# Exploring a nanobody's interface with an aminoacyl carrier protein

The target was an aminoacyl carrier protein from an unclassified Streptomyces.

Target sequence: MPYRGSVDEIMRSVAEAVRHHSARADAPASLPDADAPLKEAGLDSLALVGLLSHLEEHFAVFFPDRMLTRETFHSVRTVAEAVRELRGEG

Starting nanobody, numbered sequentially along the chain: QVQLQESGGGLVQAGGSLRLSCAASGITSSDNLLAWYRQTPGKQRERIAIIDSRGGTNYVDSVKGRFTISRDDAKNTMYLQMNSLIPEDTAVYYCNLIDTSGGPWEHFWGRGTQVTVSS

A model of the two together, with the target as the first chain:
């Protein structure tokens, strides 16, 4: 089914990026749950810059300072919502 | 409480170099990100470089290859080495610390230092 910038497509790409940048060596098999805290998926401050770079390149966006918050980087869903806002799809 | 002080700004000719420093005090957690921003009059503040506690870095394209962010946690100091400066780099430069250890992330800002690049 074709779609254009849907939250599900953005969320899948975000989930793949979070998994890619996770510090956990023991959980490569599945994407993180959309609502699970990112810290529980293995993303901590040590990996945040890698994730930011990945998302900005992949989506052609830039995260402004107002979005560098726990709320934005709480879960795959909240990151995807921020990406959607930055792309003007809100 | 976290306090940040920038130094090293000034006037420099195009093609020259400057090194900015940001001295931090009151840091209570190693879970933090450090960044440099800059702002020109009439424009929004722009993050140009960011560094995490393992030394991972990200730069905006306009400074990539010319600027280098670094941190010395033993001295609680962050640096920005700025090479091959051009007049478009003229701005007020701010250091920023994001404390990511608590529930809400806390942002701390320095007062800024002026960098002026003459042609």
């Amino acid at each position: 089914m074709p779609y254009r910038g849907s939250v599900d497509e953005i969320m899948r790409s975000v989930a793949e990026a979070v998994r890619h940048h996770s510090a956990r060596a023991d959980a490569p098999a599945s994407l993180p749950d959309a609502d699970a805290p990112l810290k529980e998926a293995g993303l901590d401050s040590l990996a945040l810059v890698g994730l930011l770079s990945h998302l900005e390149e992949h989506f052609a966006v830039f995260f402004p300072d107002r979005m560098l918050t726990r709320e934005t980087f709480h879960s795959v869903r909240t990151v995807a919502e921020a990406v959607r806002e930055l792309r003007g799809e809100g | 409480q976290v306090q940040l002080q920038e130094s090293g700004g000034g006037l420099v000719q195009a093609g020259g170099s400057l090194r900015l420093s940001c001295a931090a005090s009151g840091i209570t957690s190693s879970d933090n990100l450090l960044a440099w921003y800059r702002q020109t009059p009439g424009k929004q503040r722009e993050r140009i470089a960011i560094i995490d506690s393992r030394g991972g870095t990200n730069y905006v394209d306009s400074v990539k290859g010319r600027f280098t962010i670094s941190r010395d946690d033993a001295k609680n100091t962050m640096y920005l080495q700025m090479n091959s400066l051009i007049p478009e780099d003229t701005a007020v430069y701010y250091c920023n610390l994001i404390d990511t250890s608590g529930g809400p992330w806390e942002h701390f800002w320095g007062r800024g230092t002026q960098v002026t690049v003459s042609s």

All structures and binding outcomes here came from computer predictions, and none was measured.

## 1. W105I

With W105I applied, binding was predicted to weaken sharply. In the starting design, the first baseline, W105 in the nanobody's CDR3 loop lay against target residues L48, L68, T69, R70 and F73. With isoleucine there, the nanobody could not be placed reliably on the target. The smaller, branched side chain probably could not cover this largely hydrophobic patch as tryptophan's broad rings had.

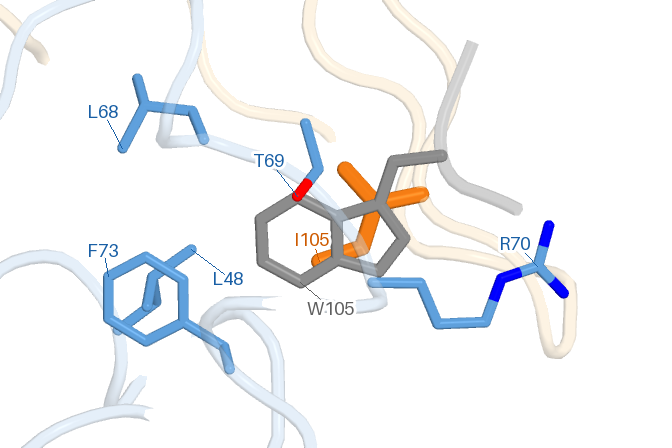
W105I, with the old side chain in gray, the new one in orange, and target residues L48, L68, T69, R70 and F73 in blue. Throughout, dashed lines are the polar contacts of just the one model drawn; some don't hold up in repeat predictions, and the text doesn't count them.

## 2. P104E/W105Q

Under P104E/W105Q, predicted affinity went down. In CDR3, P104 had only grazed the target's R70, while W105 had covered the patch around it. The variant had no dependable binding position. Replacing aromatic rings with a flexible, polar glutamine was a plausible cause, but removing the proline may also have loosened the loop, and the two effects could not be separated.

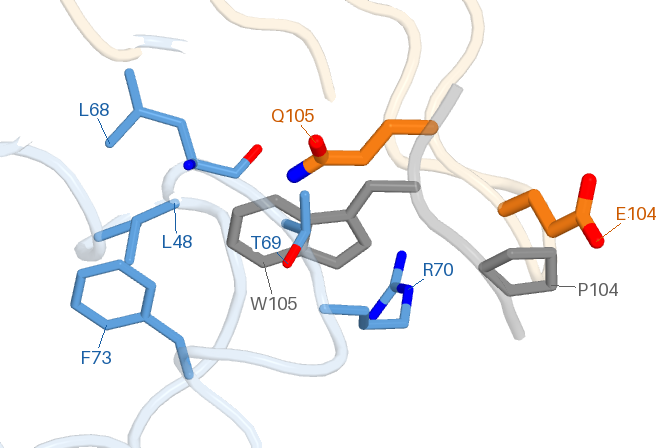
P104E/W105Q beside target residues L48, L68, T69, R70 and F73.

## 3. D52Y

Relative to the baseline, D52Y made the nanobody a poorer predicted binder. D52 in CDR2 had rested against L46 and V49 on a target helix, and with tyrosine the arrangement of the complex became uncertain. A large ring might seem a good partner for those hydrophobic residues, but there may have been room only for a short side chain.

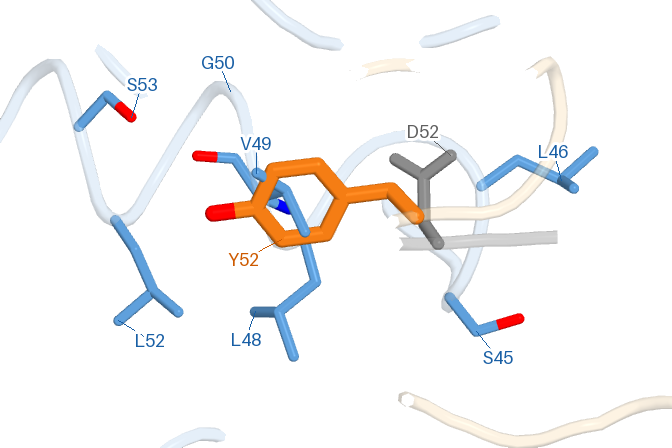
D52Y laid onto the baseline's pose, near target residues including S45, L46 and V49.

## 4. W105P

The computed affinity with W105P trailed that of the baseline. Tryptophan's contacts with target residues L48, L68, T69, R70 and F73 gave way to a complex too uncertain to interpret. Proline offers little surface and restricts the backbone, so it may have both uncovered the patch and bent CDR3.

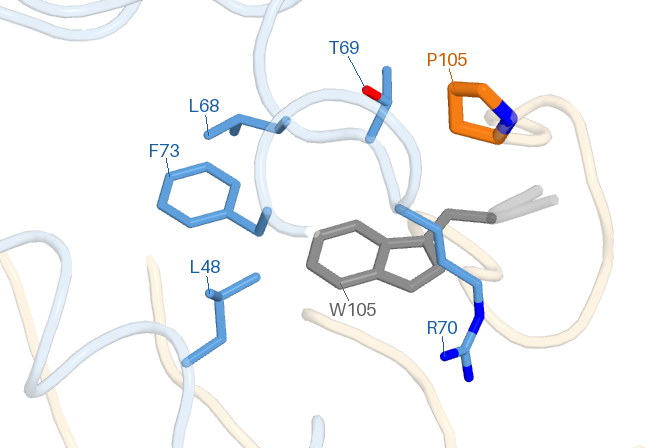
W105P with target residues L48, L68, T69, R70 and F73.

## 5. S53L

Following S53L, the nanobody was expected to bind about as strongly as before. This CDR2 serine had brushed the target's S45 and L46, and leucine made firmer contact with L46. Elsewhere, the nanobody's R54 gained a salt bridge to target D44, while its L33 lost touch with target L48. The gains and the loss may have cancelled out, and the starting design remained the baseline.

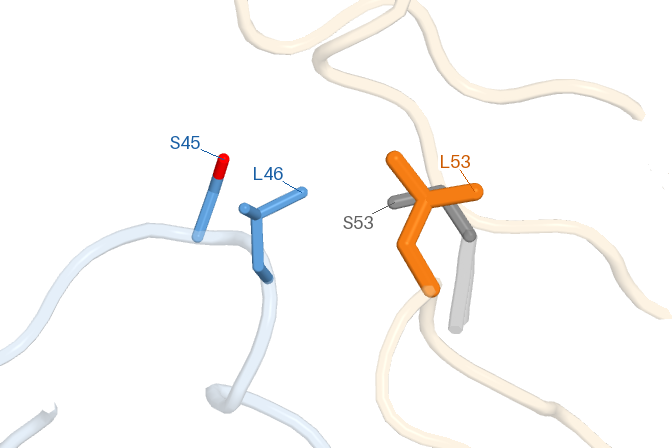
S53L next to target residues S45 and L46.

## 6. D52R/H107I

When D52R/H107I was applied, modelled binding weakened. D52 in CDR2 had sat against the target's L46 and V49. H107 in CDR3 had touched target L68 and hydrogen-bonded to its backbone. No trustworthy placement emerged for the variant. Arginine may have been too long for position 52, and isoleucine's side chain cannot form hydrogen bonds, so either change could have been responsible.

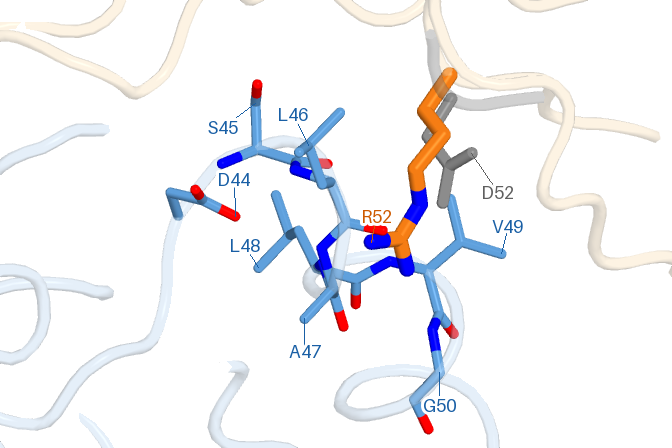
D52R laid onto the baseline's pose, alongside target residues D44 through G50.

## 7. S101G

Under S101G, predicted affinity went up. S101 in CDR3 had only skimmed the target's R70, and glycine made no consistent contact. The nanobody's E46 gained contact with target F62, while its D52 drew back from target V49. These shifts did not clearly explain the gain, though glycine's flexibility may have helped the loop settle. This variant became the baseline.

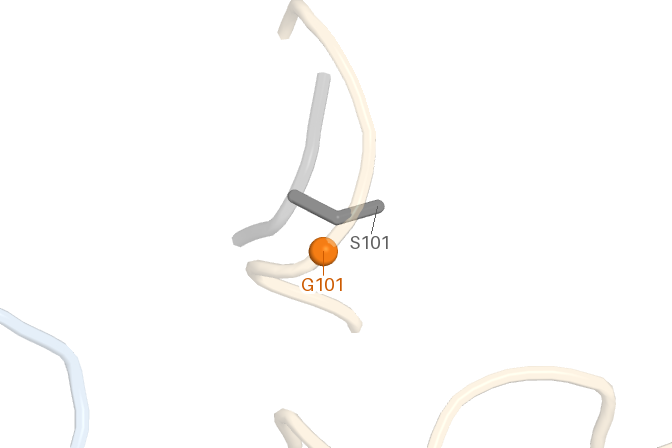
S101G, with no target residue close enough to be drawn.

## 8. G56L/T100Y

Compared with the new baseline, G56L/T100Y gave a roughly equivalent predicted binder. In CDR2, leucine turned a glancing touch on the target's V49 into closer contact. In CDR3, tyrosine kept threonine's contact with target S45 and reached L48 too, but nanobody positions 100 and 102 lost their backbone hydrogen bonds to target R70. Added hydrophobic contact may have offset the lost bonds. Neither change was kept.

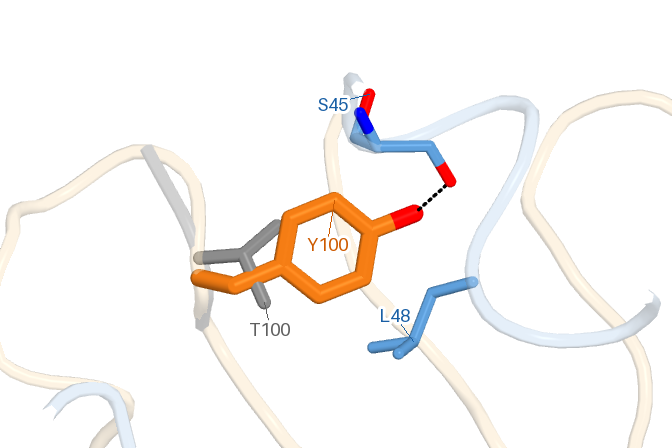
T100Y with target residues S45 and L48.

## 9. S30N/D52N

The predicted affinity conferred by S30N/D52N exceeded that of the baseline. Position 30 in CDR1 had no lasting target contact before or after. In CDR2, D52 had been only loosely touching the target's S45, L46 and V49, whereas asparagine settled against L46 and hydrogen-bonded to its backbone. Meanwhile, the nanobody's E46 lost contact with target F62, and its T100 lost the backbone bond to target R70.

Asparagine is about the size of aspartate, but it is neutral and can donate hydrogen bonds. That made D52N the likelier contributor, although neither change was tested alone. Both joined S101G in the baseline.

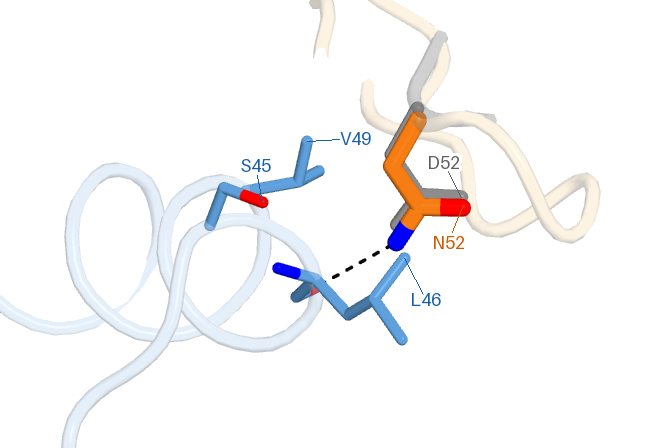
D52N beside target residues S45, L46 and V49.

## 10. N52F

Following N52F, the nanobody was predicted to bind far more weakly. Phenylalanine still touched the target's L46 but could not hydrogen-bond to its backbone. The return of the bond between nanobody T100 and target R70 did not compensate. Together with the tyrosine and arginine variants, this suggested that position 52 suited a compact, polar side chain.

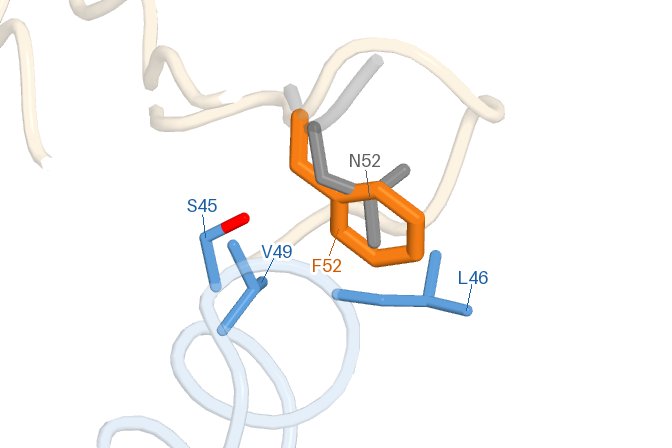
N52F beside target residues S45, L46 and V49.

## 11. W105D

With W105D in place, computed binding weakened greatly. Aspartate stayed in contact with the target's T69 and R70, adding a salt bridge to R70 and a hydrogen bond to its backbone. However, it lost tryptophan's contacts with target L48, L68 and F73. Covering that hydrophobic surface apparently mattered much more than pairing with the nearby charge.

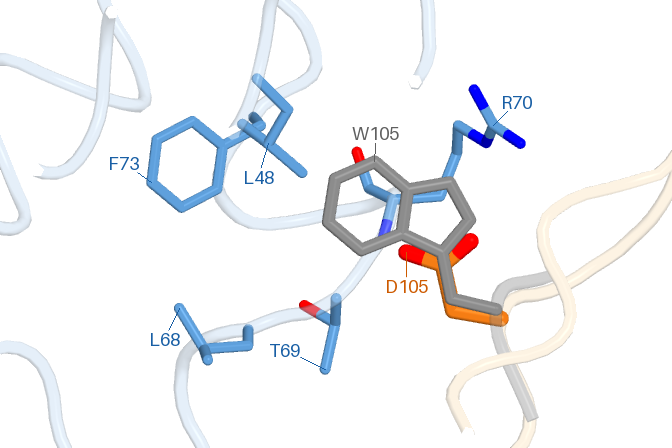
W105D with target residues L48, L68, T69, R70 and F73.

## 12. I51V

Under I51V, modelled affinity held about steady. Isoleucine and valine both made only marginal contact with the target's V49. Trimming a carbon from this CDR2 side chain probably removed little that the interface used, and the baseline stayed as it was.

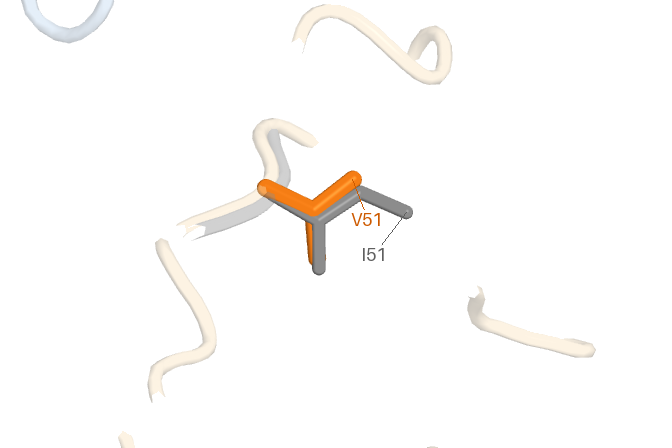
I51V, with no target residue near enough to be drawn.

## 13. T57F

Relative to the baseline, T57F left the nanobody a comparable binder in the prediction. Despite its size, phenylalanine only grazed the target's V49, as this CDR2 threonine had, which suggested a position at the rim of the interface. The nanobody's T100 regained its backbone bond to target R70 without evident benefit. The change was not carried forward.

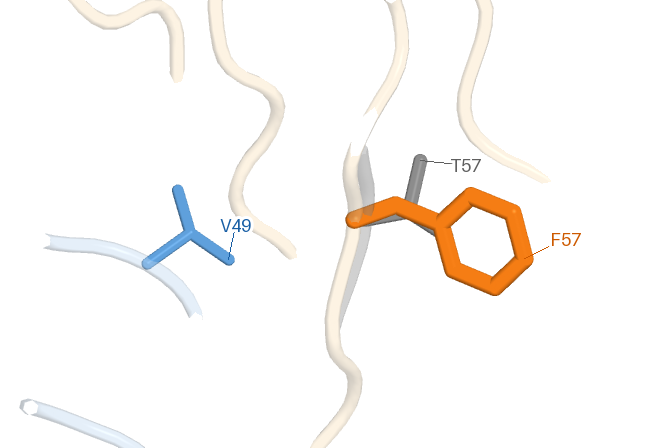
T57F near target residue V49.

## 14. I50K

The affinity predicted for I50K fell far short of the baseline's. I50 in CDR2 had made hydrophobic contact with the target's V49. Lysine instead reached target S53 and formed a salt bridge with E56. Other nanobody residues shifted too: L33 moved from target L48 to V49, Y37 lost target D65, and R47 lost target L52. The new charge pair seemed to come at the cost of the wider fit.

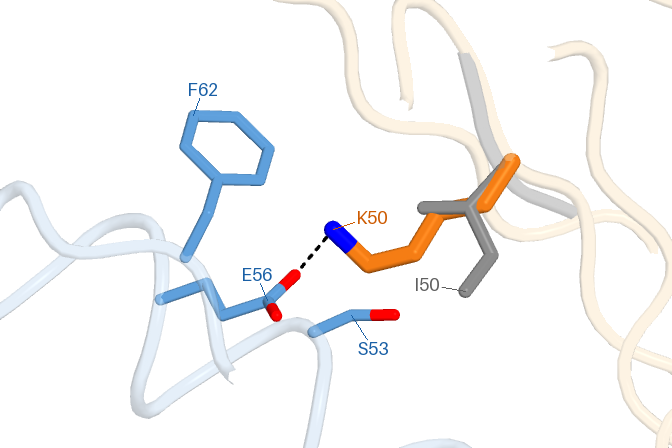
I50K, with the old binder laid onto the new pose, near target residues S53, E56 and F62.

## 15. S53L/R54I

After S53L/R54I, expected binding was about as strong as before. In CDR2, position 53 still only brushed the target's L46, and isoleucine at 54 leaned on L46 as arginine had. That contact probably relied on the side chain's hydrocarbon portion more than its charge. Neither change was kept.

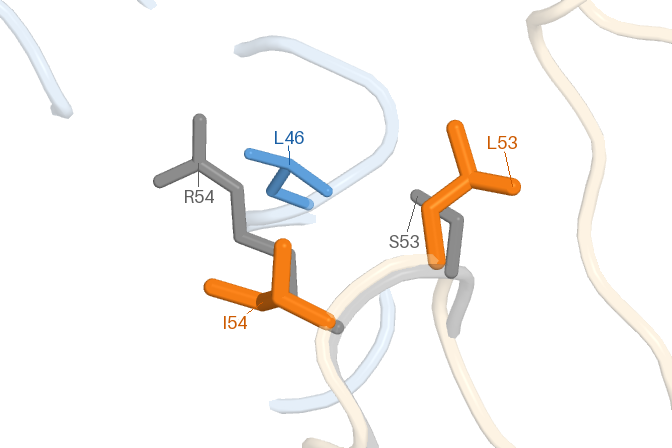
S53L/R54I next to target residue L46.

## 16. N52D/W105F

When N52D/W105F was applied, predicted binding weakened substantially. Aspartate at 52 kept contact with the target's L46 but lost the hydrogen bond to its backbone. Phenylalanine at 105 touched target L48, T69 and R70 but no longer reached L68 or F73. CDR2 and CDR3 lost contacts together, so the drop could not be assigned to either change alone.

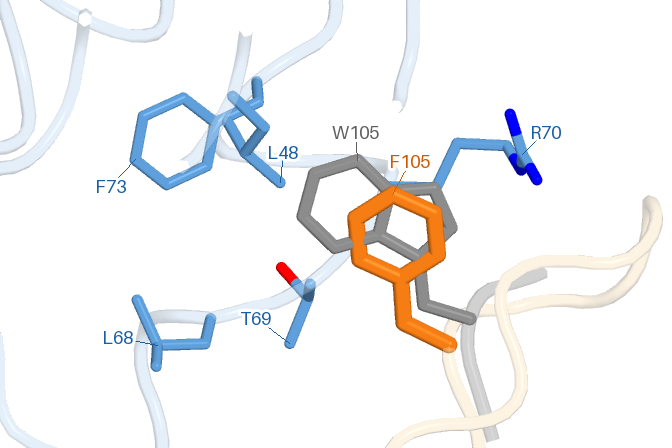
W105F with target residues L48, L68, T69, R70 and F73.

## 17. L33F

Under L33F, computed affinity went down. L33 in CDR1 had rested on the target's L48, and phenylalanine extended that contact to S45 and V49. Elsewhere, the nanobody's D61 came close to target E57, bringing negative charges together. The larger ring may have nudged the nanobody into a less favorable position despite touching more of the helix.

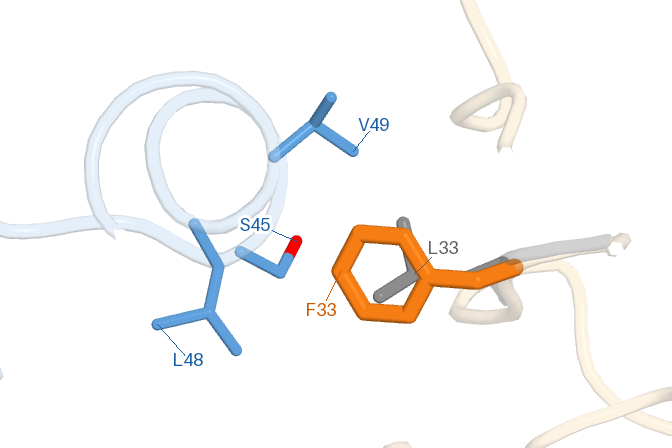
L33F beside target residues S45, L48 and V49.

## 18. W105Y

Set against the baseline, W105Y produced an approximately equal predicted binder. Tyrosine retained contact with the target's L48, L68, T69 and R70, losing only F73, and nanobody T100 recovered its backbone bond to target R70. A large aromatic side chain reaching both leucines therefore appeared sufficient, even without F73. The baseline kept its tryptophan.

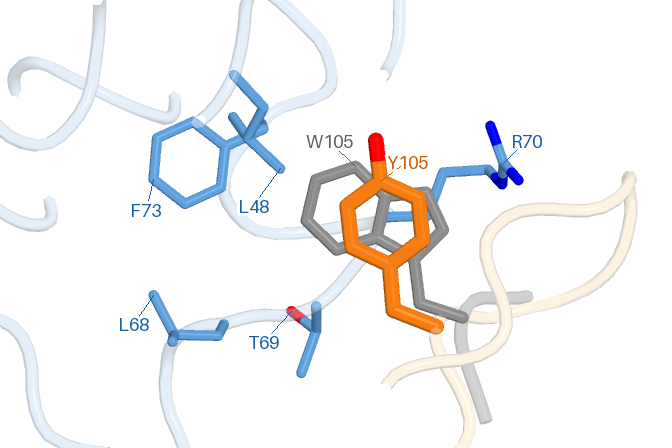
W105Y with target residues L48, L68, T69, R70 and F73.

## The final design

The best design carried S30N/D52N/S101G. It was predicted to bind far better than the starting nanobody, and its interface was modelled with confidence.

Final sequence: QVQLQESGGGLVQAGGSLRLSCAASGITSNDNLLAWYRQTPGKQRERIAIINSRGGTNYVDSVKGRFTISRDDAKNTMYLQMNSLIPEDTAVYYCNLIDTGGGPWEHFWGRGTQVTVSS

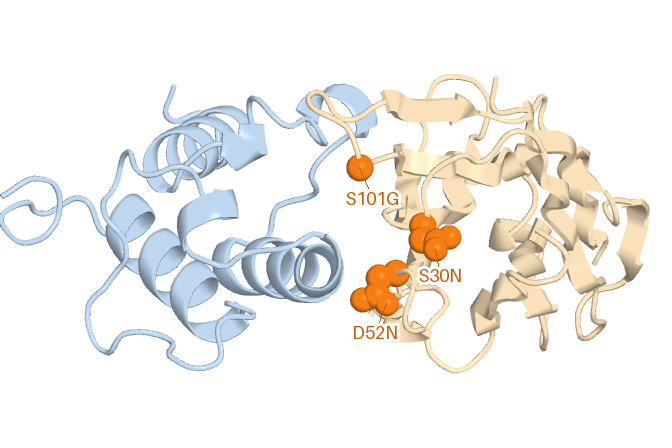
The whole final complex, with the target in pale blue, the nanobody in pale orange, and the S30N/D52N/S101G changes as orange spheres.

## What this target wants from a binder

The predictions favored a large aromatic side chain at nanobody position 105, covering the target's L48, L68, T69 and R70. Tryptophan and tyrosine both served, while phenylalanine was never tested alone. Nearby in CDR3, glycine was preferred to serine at 101, although it made no stable contact itself.

Along the target helix bearing L46, L48 and V49, they favored moderately sized hydrophobic residues at nanobody positions 33 and 50, and a small polar residue at 52. Asparagine there bonded to the target's backbone, though its gain came together with S30N. The changes tried at 51, 53, 54, 56, 57 and 100 made little net difference.

The nanobody's framework also formed part of the final interface. Y37, R45 and W109 met target D65, with R45 forming a salt bridge, and R47 paired with target E56. These positions were never varied, so their importance remained untested.

The changes to avoid, according to the predictions, were a nonaromatic residue at 105, extra bulk at 52 or 33, and lysine at 50. At both 50 and 105, a new salt bridge was a poor trade for an existing hydrophobic fit.